# A minibinder for a molybdate transport system regulatory protein

The starting design was an 87-residue minibinder that laid its β-sheet against a molybdate transport system regulatory protein from Rhodospirillales, possibly represented here by one domain. All structures and binding outcomes described here were computed, and none was measured.

Target: MSSEETLNLQLRLKIRLENGTIGPGKIALLEHVEKEGSISAAGRALGVPFRRAWLLIETLNQALGRPVVQTTQGGRSGGGAKLTPLGARVVALYRGAQAQTDALRVELRESLARALDAPDS

Starting design: MKELIKLFKKYGYKEKVVYYPGSRKPKKKAYIFVRNRGNHIHYFFELGEKNVYVMVFDSKEDEVLREEIIKLEEAEKVVKEVEKELQ

A model of the two together, with the target as the first chain:
């Protein structure tokens, strides 16, 4: 049996800092903040309650020592949100690293499949 | 309420003001008190009129360690209990 057809190898990039972790969930949340223009809408897009979305962003602010999201008060919707320059750079950095990880995943899957097909000696 | 806020500040909690989303305008304000232990354990108290939402969160593991709603009149006791556990 070919192991390539049965392998669904996944790699999950987490960047662990001294004071927190940057992972796919928090990055997706930041991307949706930029796309949707608010924290609450970003949460809804990901199925995350507002309290949890807010706290996830606050933990990133604490881990990095600077805000990753900037909010505005007033206006037609009663306020909005967008990424700070730091927030945008963190998203870009993570996605760049993720792309390299995806390339590694393909190589590892092929290597693992070969190992699984090797006869016991 | 004022006594509870003084207690949070005495223990080094930082106050955050958050505008909650809603279907009505203007958006509802909420007062949130947060504190860290070991720089990655977050203690989160959100004050309501009758209740306080409590969450303890590990930001390194992205894990909720504790989540509950308590009555406002019980909040001082809970805050003091949390502080004793931190010693």
């Amino acid at each position: 049996m070919s192991s390539e057809e049965t392998l669904n190898l996944q790699l999950r990039l987490k960047i662990r800092l001294e004071n927190g972790t940057i992972g796919p969930g928090k990055i997706a949340l930041l991307e949706h903040v930029e796309k949707e223009g608010s924290i609450s809408a970003a949460g809804r897009a990901l199925g995350v309650p507002f309290r949890r979305a807010w706290l996830l962003i606050e933990t990133l602010n604490q881990a990095l020592g600077r805000p990753v999201v900037q909010t505005t008060q007033g206006g037609r919707s009663g306020g909005g949100a967008k990424l700070t320059p730091l927030g945008a750079r963190v998203v870009a950095l993570y996605r760049g690293a993720q792309a390299q990880t995806d390339a590694l995943r393909v190589e590892l899957r092929e290597s693992l499949a070969r190992a699984l097909d090797a006869p016991d000696s | 309420m004022k006594e509870l806020i003084k207690l949070f500040k005495k223990y080094g909690y930082k106050e955050k003001v958050v505008y909650y989303p809603g279907s009505r305008k203007p958006k509802k304000k909420a007062y949130i008190f947060v504190r860290n232990r070991g720089n990655h354990i977050h203690y989160f108290f959100e004050l309501g009129e009758k209740n306080v939402y409590v969450m303890v969160f590990d930001s390194k593991e992205d894990e909720v360690l504790r989540e509950e709603i308590i009555k406002l009149e019980e909040a001082e006791k809970v805050v003091k209990e949390v502080e004793k556990e931190l010693q």

The binder's Val18, Tyr20, Ile32, Phe44, Met55 and Phe57 covered a helical patch formed by the target's Phe50, Trp54, Leu55, Leu56 and Thr59. Around it, the binder's Lys16, Glu46 and Asp62 made salt bridges with the target's Glu58, Arg51 and Lys26, respectively. Each round altered the parent sequence, the best design up to that point.

## Round 1: Val18Phe, Glu46Gln and Val64Gln

In the binder's sheet, Val18 rested against the target's Phe50 and Trp54, Glu46 paired with its Arg51, and Val64 grazed its Arg52. The variant was a poorer predicted binder and was discarded. It could not be placed reliably on the target. Crowding of the aromatic patch or loss of the charge pair may have contributed.

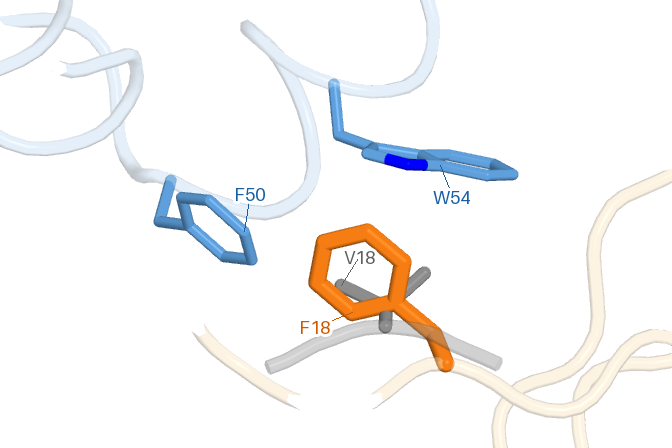
Val18Phe beside the target's Phe50 and Trp54, with the old side chain gray, the new one orange and target residues blue. Each close-up shows one of several predicted models, with close polar atoms joined by dashes; only those that persist from model to model count as bonds in the text.

## Round 2: Leu47Glu and Phe57Met

Leu47, on the third strand, had no lasting target contact, while Phe57, on the fourth, lay against the target's Leu55, Leu56 and Thr59. Predicted binding was improved, and both changes were kept.

The binder shifted, setting Met57 against the target's Lys26 and Leu56, while its His40 hydrogen-bonded to the backbone of target Asn19. Glu47 made no steady contact. Flexible methionine may have let the sheet settle better than a rigid ring did.

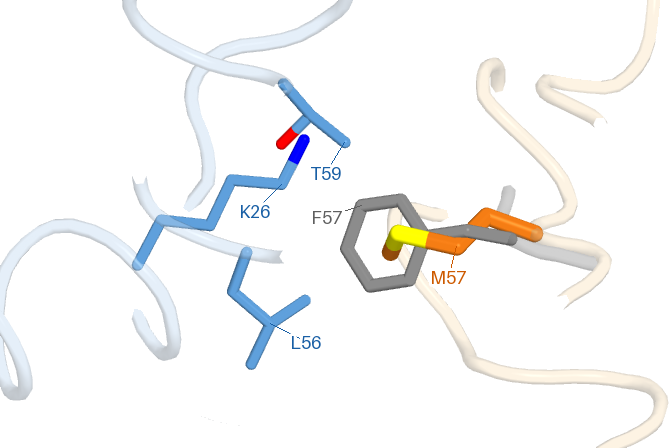
Phe57Met near the target's Lys26, Leu56 and Thr59, with the old binder laid onto the new pose.

## Round 3: Pro21Val, Lys27Gly and Tyr53Phe

Loop residues Pro21 and Lys27 brushed the target's Phe50 and Thr71, respectively, and fourth-strand Tyr53 met its Arg51 and Leu55. Predicted binding was essentially unchanged, so the parent sequence stayed.

Val21 reached the target's Trp54, Thr71, Gly79 and Gly80, while Gly27 lost touch. Phe53 retained the tyrosine's partners, suggesting that the hydroxyl was dispensable.

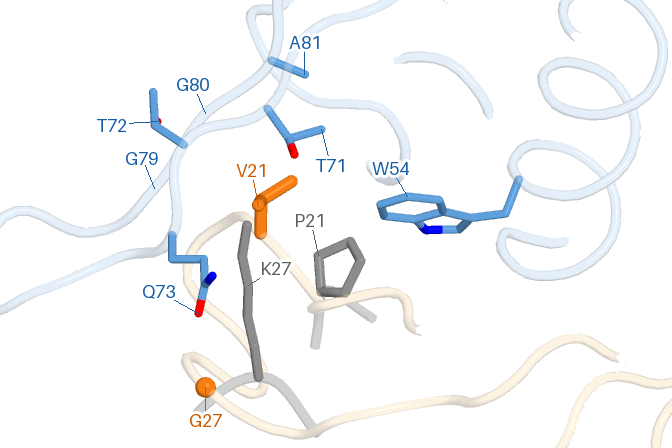
Pro21Val and Lys27Gly near the target's Trp54, Thr71, Gly79 and Gly80, with the old binder laid onto the new pose.

## Round 4: Tyr20Trp, Asn36Gln and Asp62Glu

First-strand Tyr20 leaned on the target's Phe50, and second-strand Asn36 skimmed its Asn19 and Gln62. Fifth-strand Asp62 touched the target's Thr21, hydrogen-bonded to its Gly23 backbone and paired with its Lys26. The variant came out behind in the prediction and was dropped.

In a shifted pose, Trp20 added contact with target Trp54 and Gln36 remained peripheral. Glu62 only grazed the target's Arg12 and Lys14, so the longer acid may have fitted poorly where aspartate had been anchored.

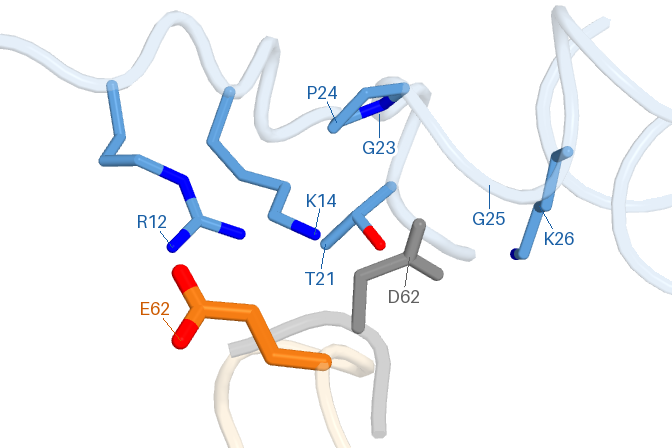
Asp62Glu among the target's Arg12, Lys14, Thr21, Gly23 and Lys26.

## Round 5: Lys16His and Phe44Glu

First-strand Lys16 formed a salt bridge with the target's Glu58, and third-strand Phe44 covered its Arg51, Trp54 and Leu55. Predicted affinity was far lower, and neither change was kept. No dependable pose emerged. Burying a carboxylate against tryptophan and leucine was probably costly, and histidine was unlikely to replace lysine's charge.

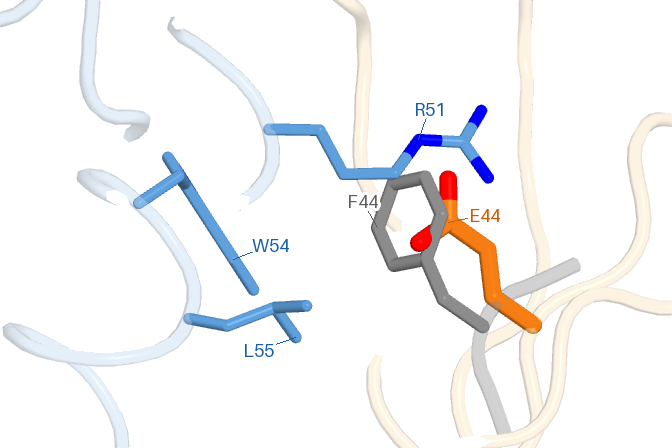
Phe44Glu beside the target's Arg51, Trp54 and Leu55.

## Round 6: Val34Ala, His40Leu and Glu67Gln

Among these sheet residues, Val34 lightly touched the target's Gln62, His40 bonded to its Asn19 backbone, and Glu67 paired with its Arg52. Together the changes were expected to hurt, and were set aside.

Ala34 still grazed target Gln62, and Gln67 retained a hydrogen bond to target Arg52. Leu40 met target Thr59 but could not supply histidine's hydrogen bond, one possible cost.

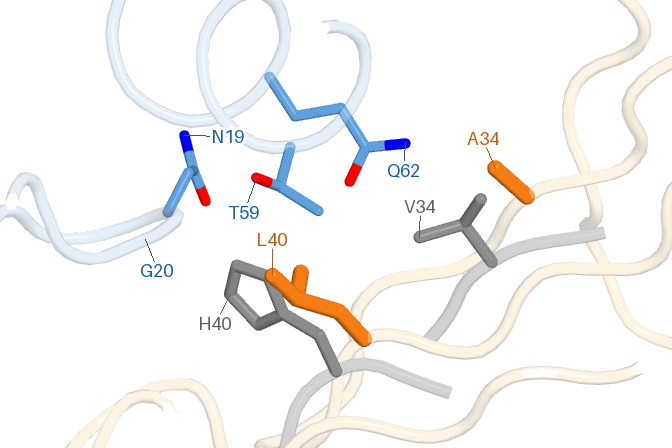
His40Leu and Val34Ala near the target's Asn19, Gly20, Thr59 and Gln62.

## Round 7: Pro21Glu and Asn36Val

Pro21 had only glancing contact with the target's Phe50, as did Asn36 with its Asn19 and Gln62. This pair gave a better predicted binder, which became the parent sequence.

Val36 settled against target Gln62, while Glu21 skimmed the target's Ser40 and Gly79. The backbone of the binder's Ser59 and Lys60 gained hydrogen bonds to target Thr21. Valine favors strands and may have steadied this edge.

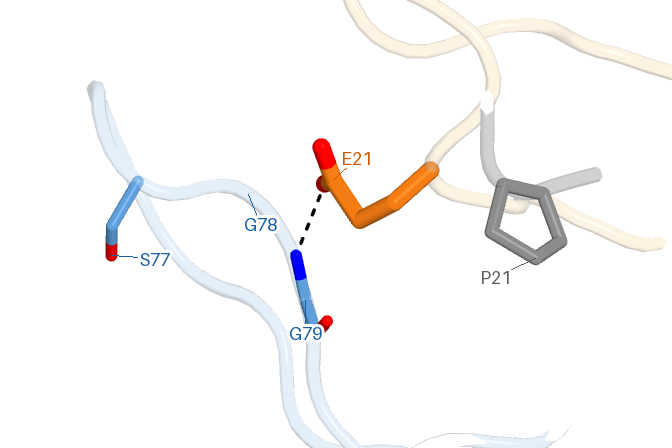
Pro21Glu near the target's Ser77, Gly78 and Gly79, with the old binder laid onto the new pose.

## Round 8: Glu21Arg and Tyr53Arg

Glu21 lay at the fringe of the interface, whereas Tyr53 contacted the target's Arg51, Arg52 and Leu55. Predicted binding was sharply reduced, and the parent sequence stood. The complex had no trustworthy arrangement, plausibly because positive charge had been added facing an arginine-rich helix.

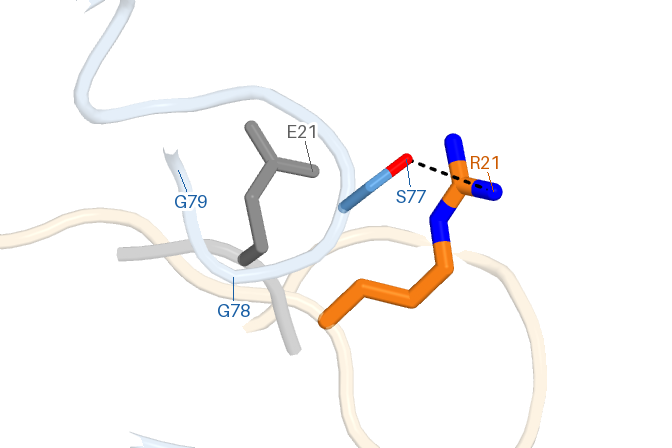
Glu21Arg beside the target's Ser77, Gly78 and Gly79.

## Round 9: Lys27Arg and Val36Thr

Lys27 lay along the target's Gly74 and Gly78, and Val36 against its Gln62. The prediction was about level, and the changes were not adopted.

Arg27 made no steady contact, suggesting again that this position contributed little. Thr36, branched like valine, preserved the contact with target Gln62.

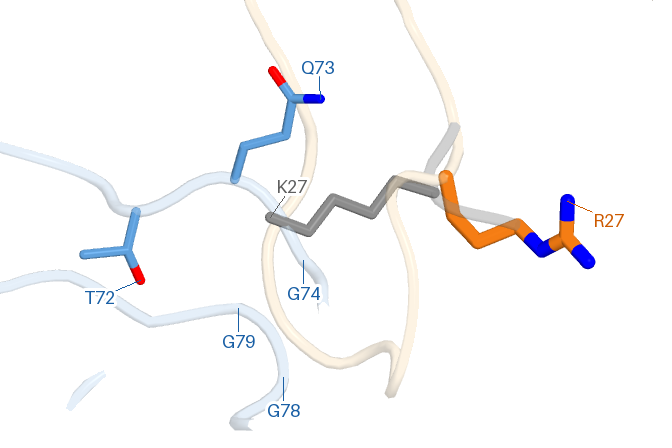
Lys27Arg by the target's loop, including Gly74, Gly78 and Gly79.

## Round 10: Val34Leu, Tyr43Phe and Val64Ile

Val34 touched the target's Gln62, while sheet residues Tyr43 and Val64 had no persistent partners on the target. Predicted affinity was higher, and all three changes were carried forward.

Leu34 spanned the target's Glu58 and Gln62, and Ile64 reached its Arg52, while Phe43 stayed out of contact. The larger aliphatic groups probably filled space beside the hydrocarbon stems of these polar residues.

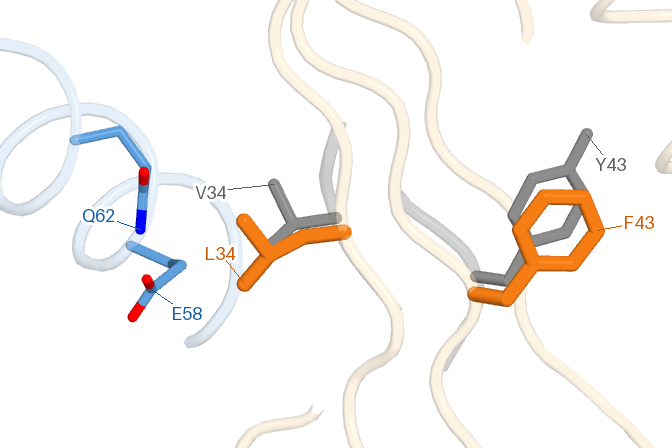
Val34Leu and Tyr43Phe, with the target's Glu58 and Gln62.

## Round 11: His40Arg and His42Ile

On the third strand, His40 bonded to the target's Asn19 backbone and touched its Thr59, while His42 met its Leu55. The result was a poorer predicted binder, and the histidines stayed.

Arg40 kept its predecessor's contacts and added a hydrogen bond to target Gln62, and Ile42 still met target Leu55. Other contacts were reshuffled without clearly explaining the decline.

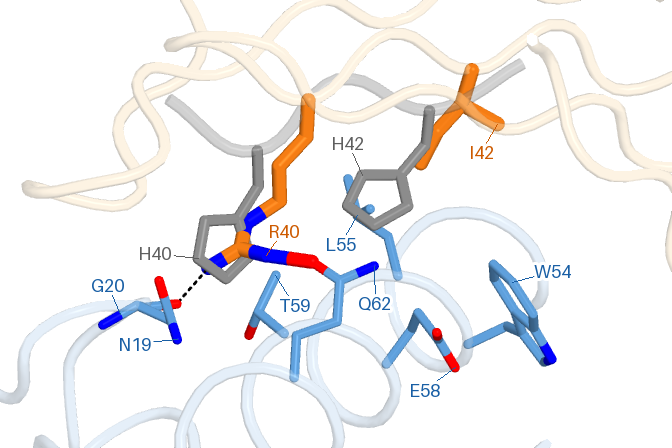
His40Arg and His42Ile near the target's Asn19, Leu55, Thr59 and Gln62.

## Round 12: Tyr19Phe and Phe44His

First-strand Tyr19 brushed the target's Trp54 and Gln73, and Phe44 covered its Arg51, Trp54 and Leu55. The variant came out far behind in the prediction and was abandoned.

The binder moved, Phe19 lost contact, and His44 retained only target Leu55. As with glutamate earlier, a polar replacement seemed ill suited to this greasy center.

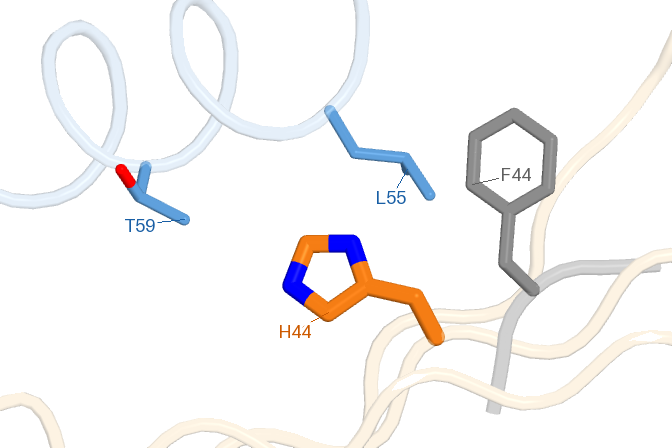
Phe44His near the target's Leu55 and Thr59, with the old binder laid onto the new pose.

## Round 13: Val36Lys and Tyr53Leu

Val36 sat against the target's Asn19 and Gln62, and Tyr53 against its Arg51, Arg52 and Leu55. Predicted binding was reduced, so both original residues remained.

Lys36 lost target Gln62 and Leu53 lost target Arg52, although hydrogen bonds formed elsewhere. An aromatic face may have suited the arginines better than leucine did.

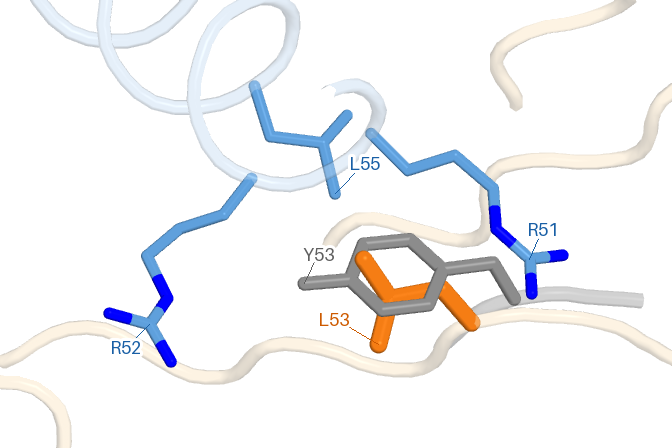
Tyr53Leu beside the target's Arg51, Arg52 and Leu55.

## Round 14: Gly48Asn and Ser59Leu

Third-strand Gly48 had no stable target contact, and loop residue Ser59 hydrogen-bonded through its backbone to target Thr21. These changes were expected to help, and both entered the parent sequence.

Leu59 preserved the backbone pairing and added side-chain contact with the target's Thr59 and Gln62, a likely benefit. Asn48 stayed clear of the target.

The pose also shifted. The binder's Ile41, Phe43 and Phe45 now faced the hydrophobic patch in place of His42 and Phe44, and its Glu47 paired with target Arg51. Its Lys16 exchanged the salt bridge to target Glu58 for contact with target Trp54.

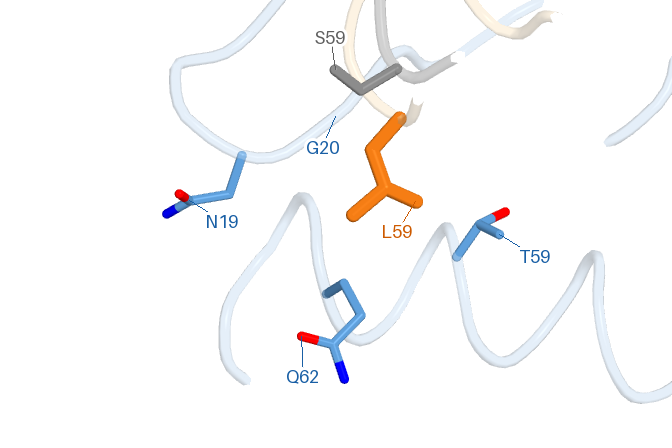
Ser59Leu among the target's Asn19, Gly20, Thr59 and Gln62.

## Round 15: Lys16Tyr, Pro26Glu and Leu86Tyr

Lys16 lay against the target's Trp54, while Pro26, in a loop, and Leu86, in the second helix, had no steady target contact. Predicted affinity was much lower, and the changes were discarded.

Tyr16 still met target Trp54, and Glu26 and Tyr86 remained uninvolved. The pose shifted, however, with the binder's His42 and Phe44 engaging as Ile41 and Phe43 lost contacts. The changes may have disfavored the third strand's newer arrangement.

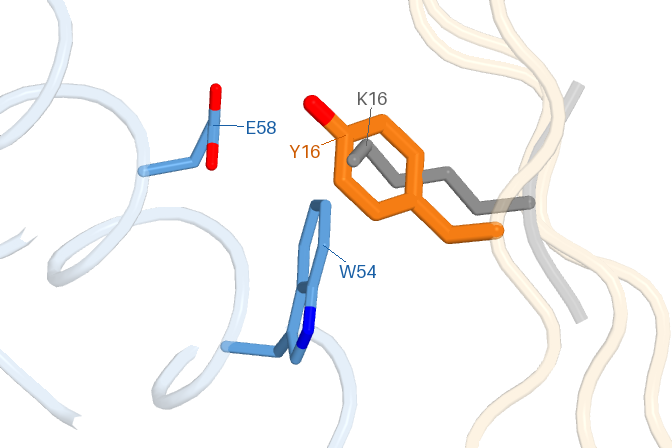
Lys16Tyr beside the target's Trp54 and Glu58.

## Round 16: Glu61Ala and Glu67Asp

Loop residue Glu61 made a salt bridge with the target's Arg16, and fifth-strand Glu67 with its Arg52. Predicted binding was about the same, and the parent sequence was retained.

Ala61 just reached target Arg16, and Asp67 lost contact. These outlying salt bridges perhaps added little because water competed for their charges.

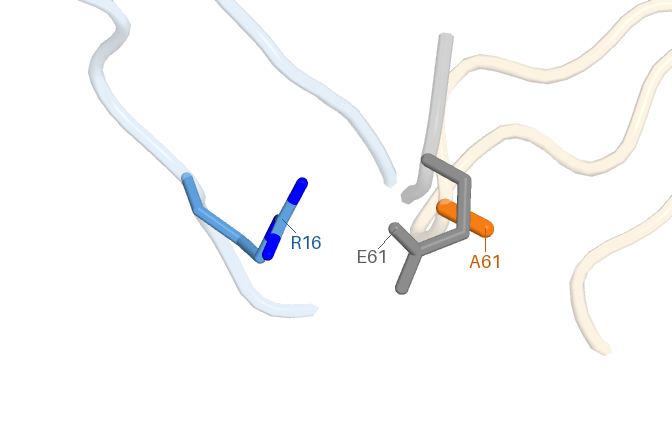
Glu61Ala beside the target's Arg16.

## The final design

The best design came from round 14 and was a far better predicted binder than the start, with a confidently modelled interface. It carried Leu47Glu, Phe57Met, Pro21Glu, Asn36Val, Val34Leu, Tyr43Phe, Val64Ile, Gly48Asn and Ser59Leu.

Final sequence: MKELIKLFKKYGYKEKVVYYEGSRKPKKKAYIFLRVRGNHIHFFFEENEKNVYVMVMDLKEDEILREEIIKLEEAEKVVKEVEKELQ

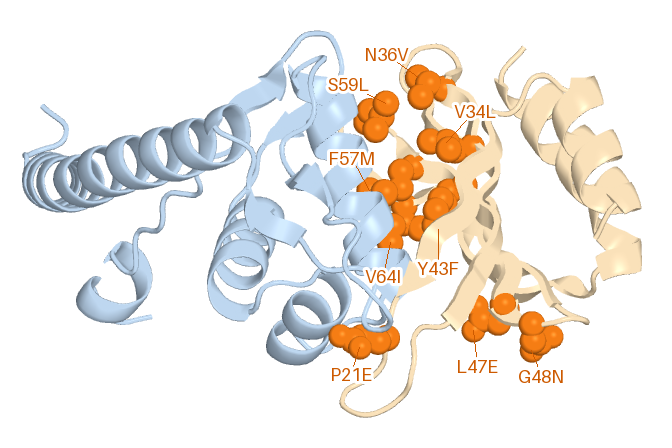
The final complex, with the target pale blue, the binder pale orange and side chains that differ from the start as orange spheres.

## What the target wants from a binder

Because changes came in groups, individual preferences remained inferences. The predictions favored a hydrophobic sheet over the target's Phe50, Trp54 and Leu55, supplied by the binder's Val18, Tyr20, Ile32, Ile41, Phe43, Phe45, Met55 and Met57. They also favored an aromatic ring at binder position 53, beside target Arg51, and aliphatic or compact branched side chains at 34, 36 and 59, along the target's Glu58, Thr59 and Gln62.

At the rim, the favored design paired the backbone of its Leu59 with target Thr21, laid Lys16 against target Trp54, and set Glu47 and Asp62 against the target's Arg51 and Lys26. The acids at binder positions 61 and 67 appeared less important.

The predictions disfavored variants with polar replacements for the binder's Phe44, arginines at 21 and 53 together, substitutions of Lys16 or His40, or long side chains at 36.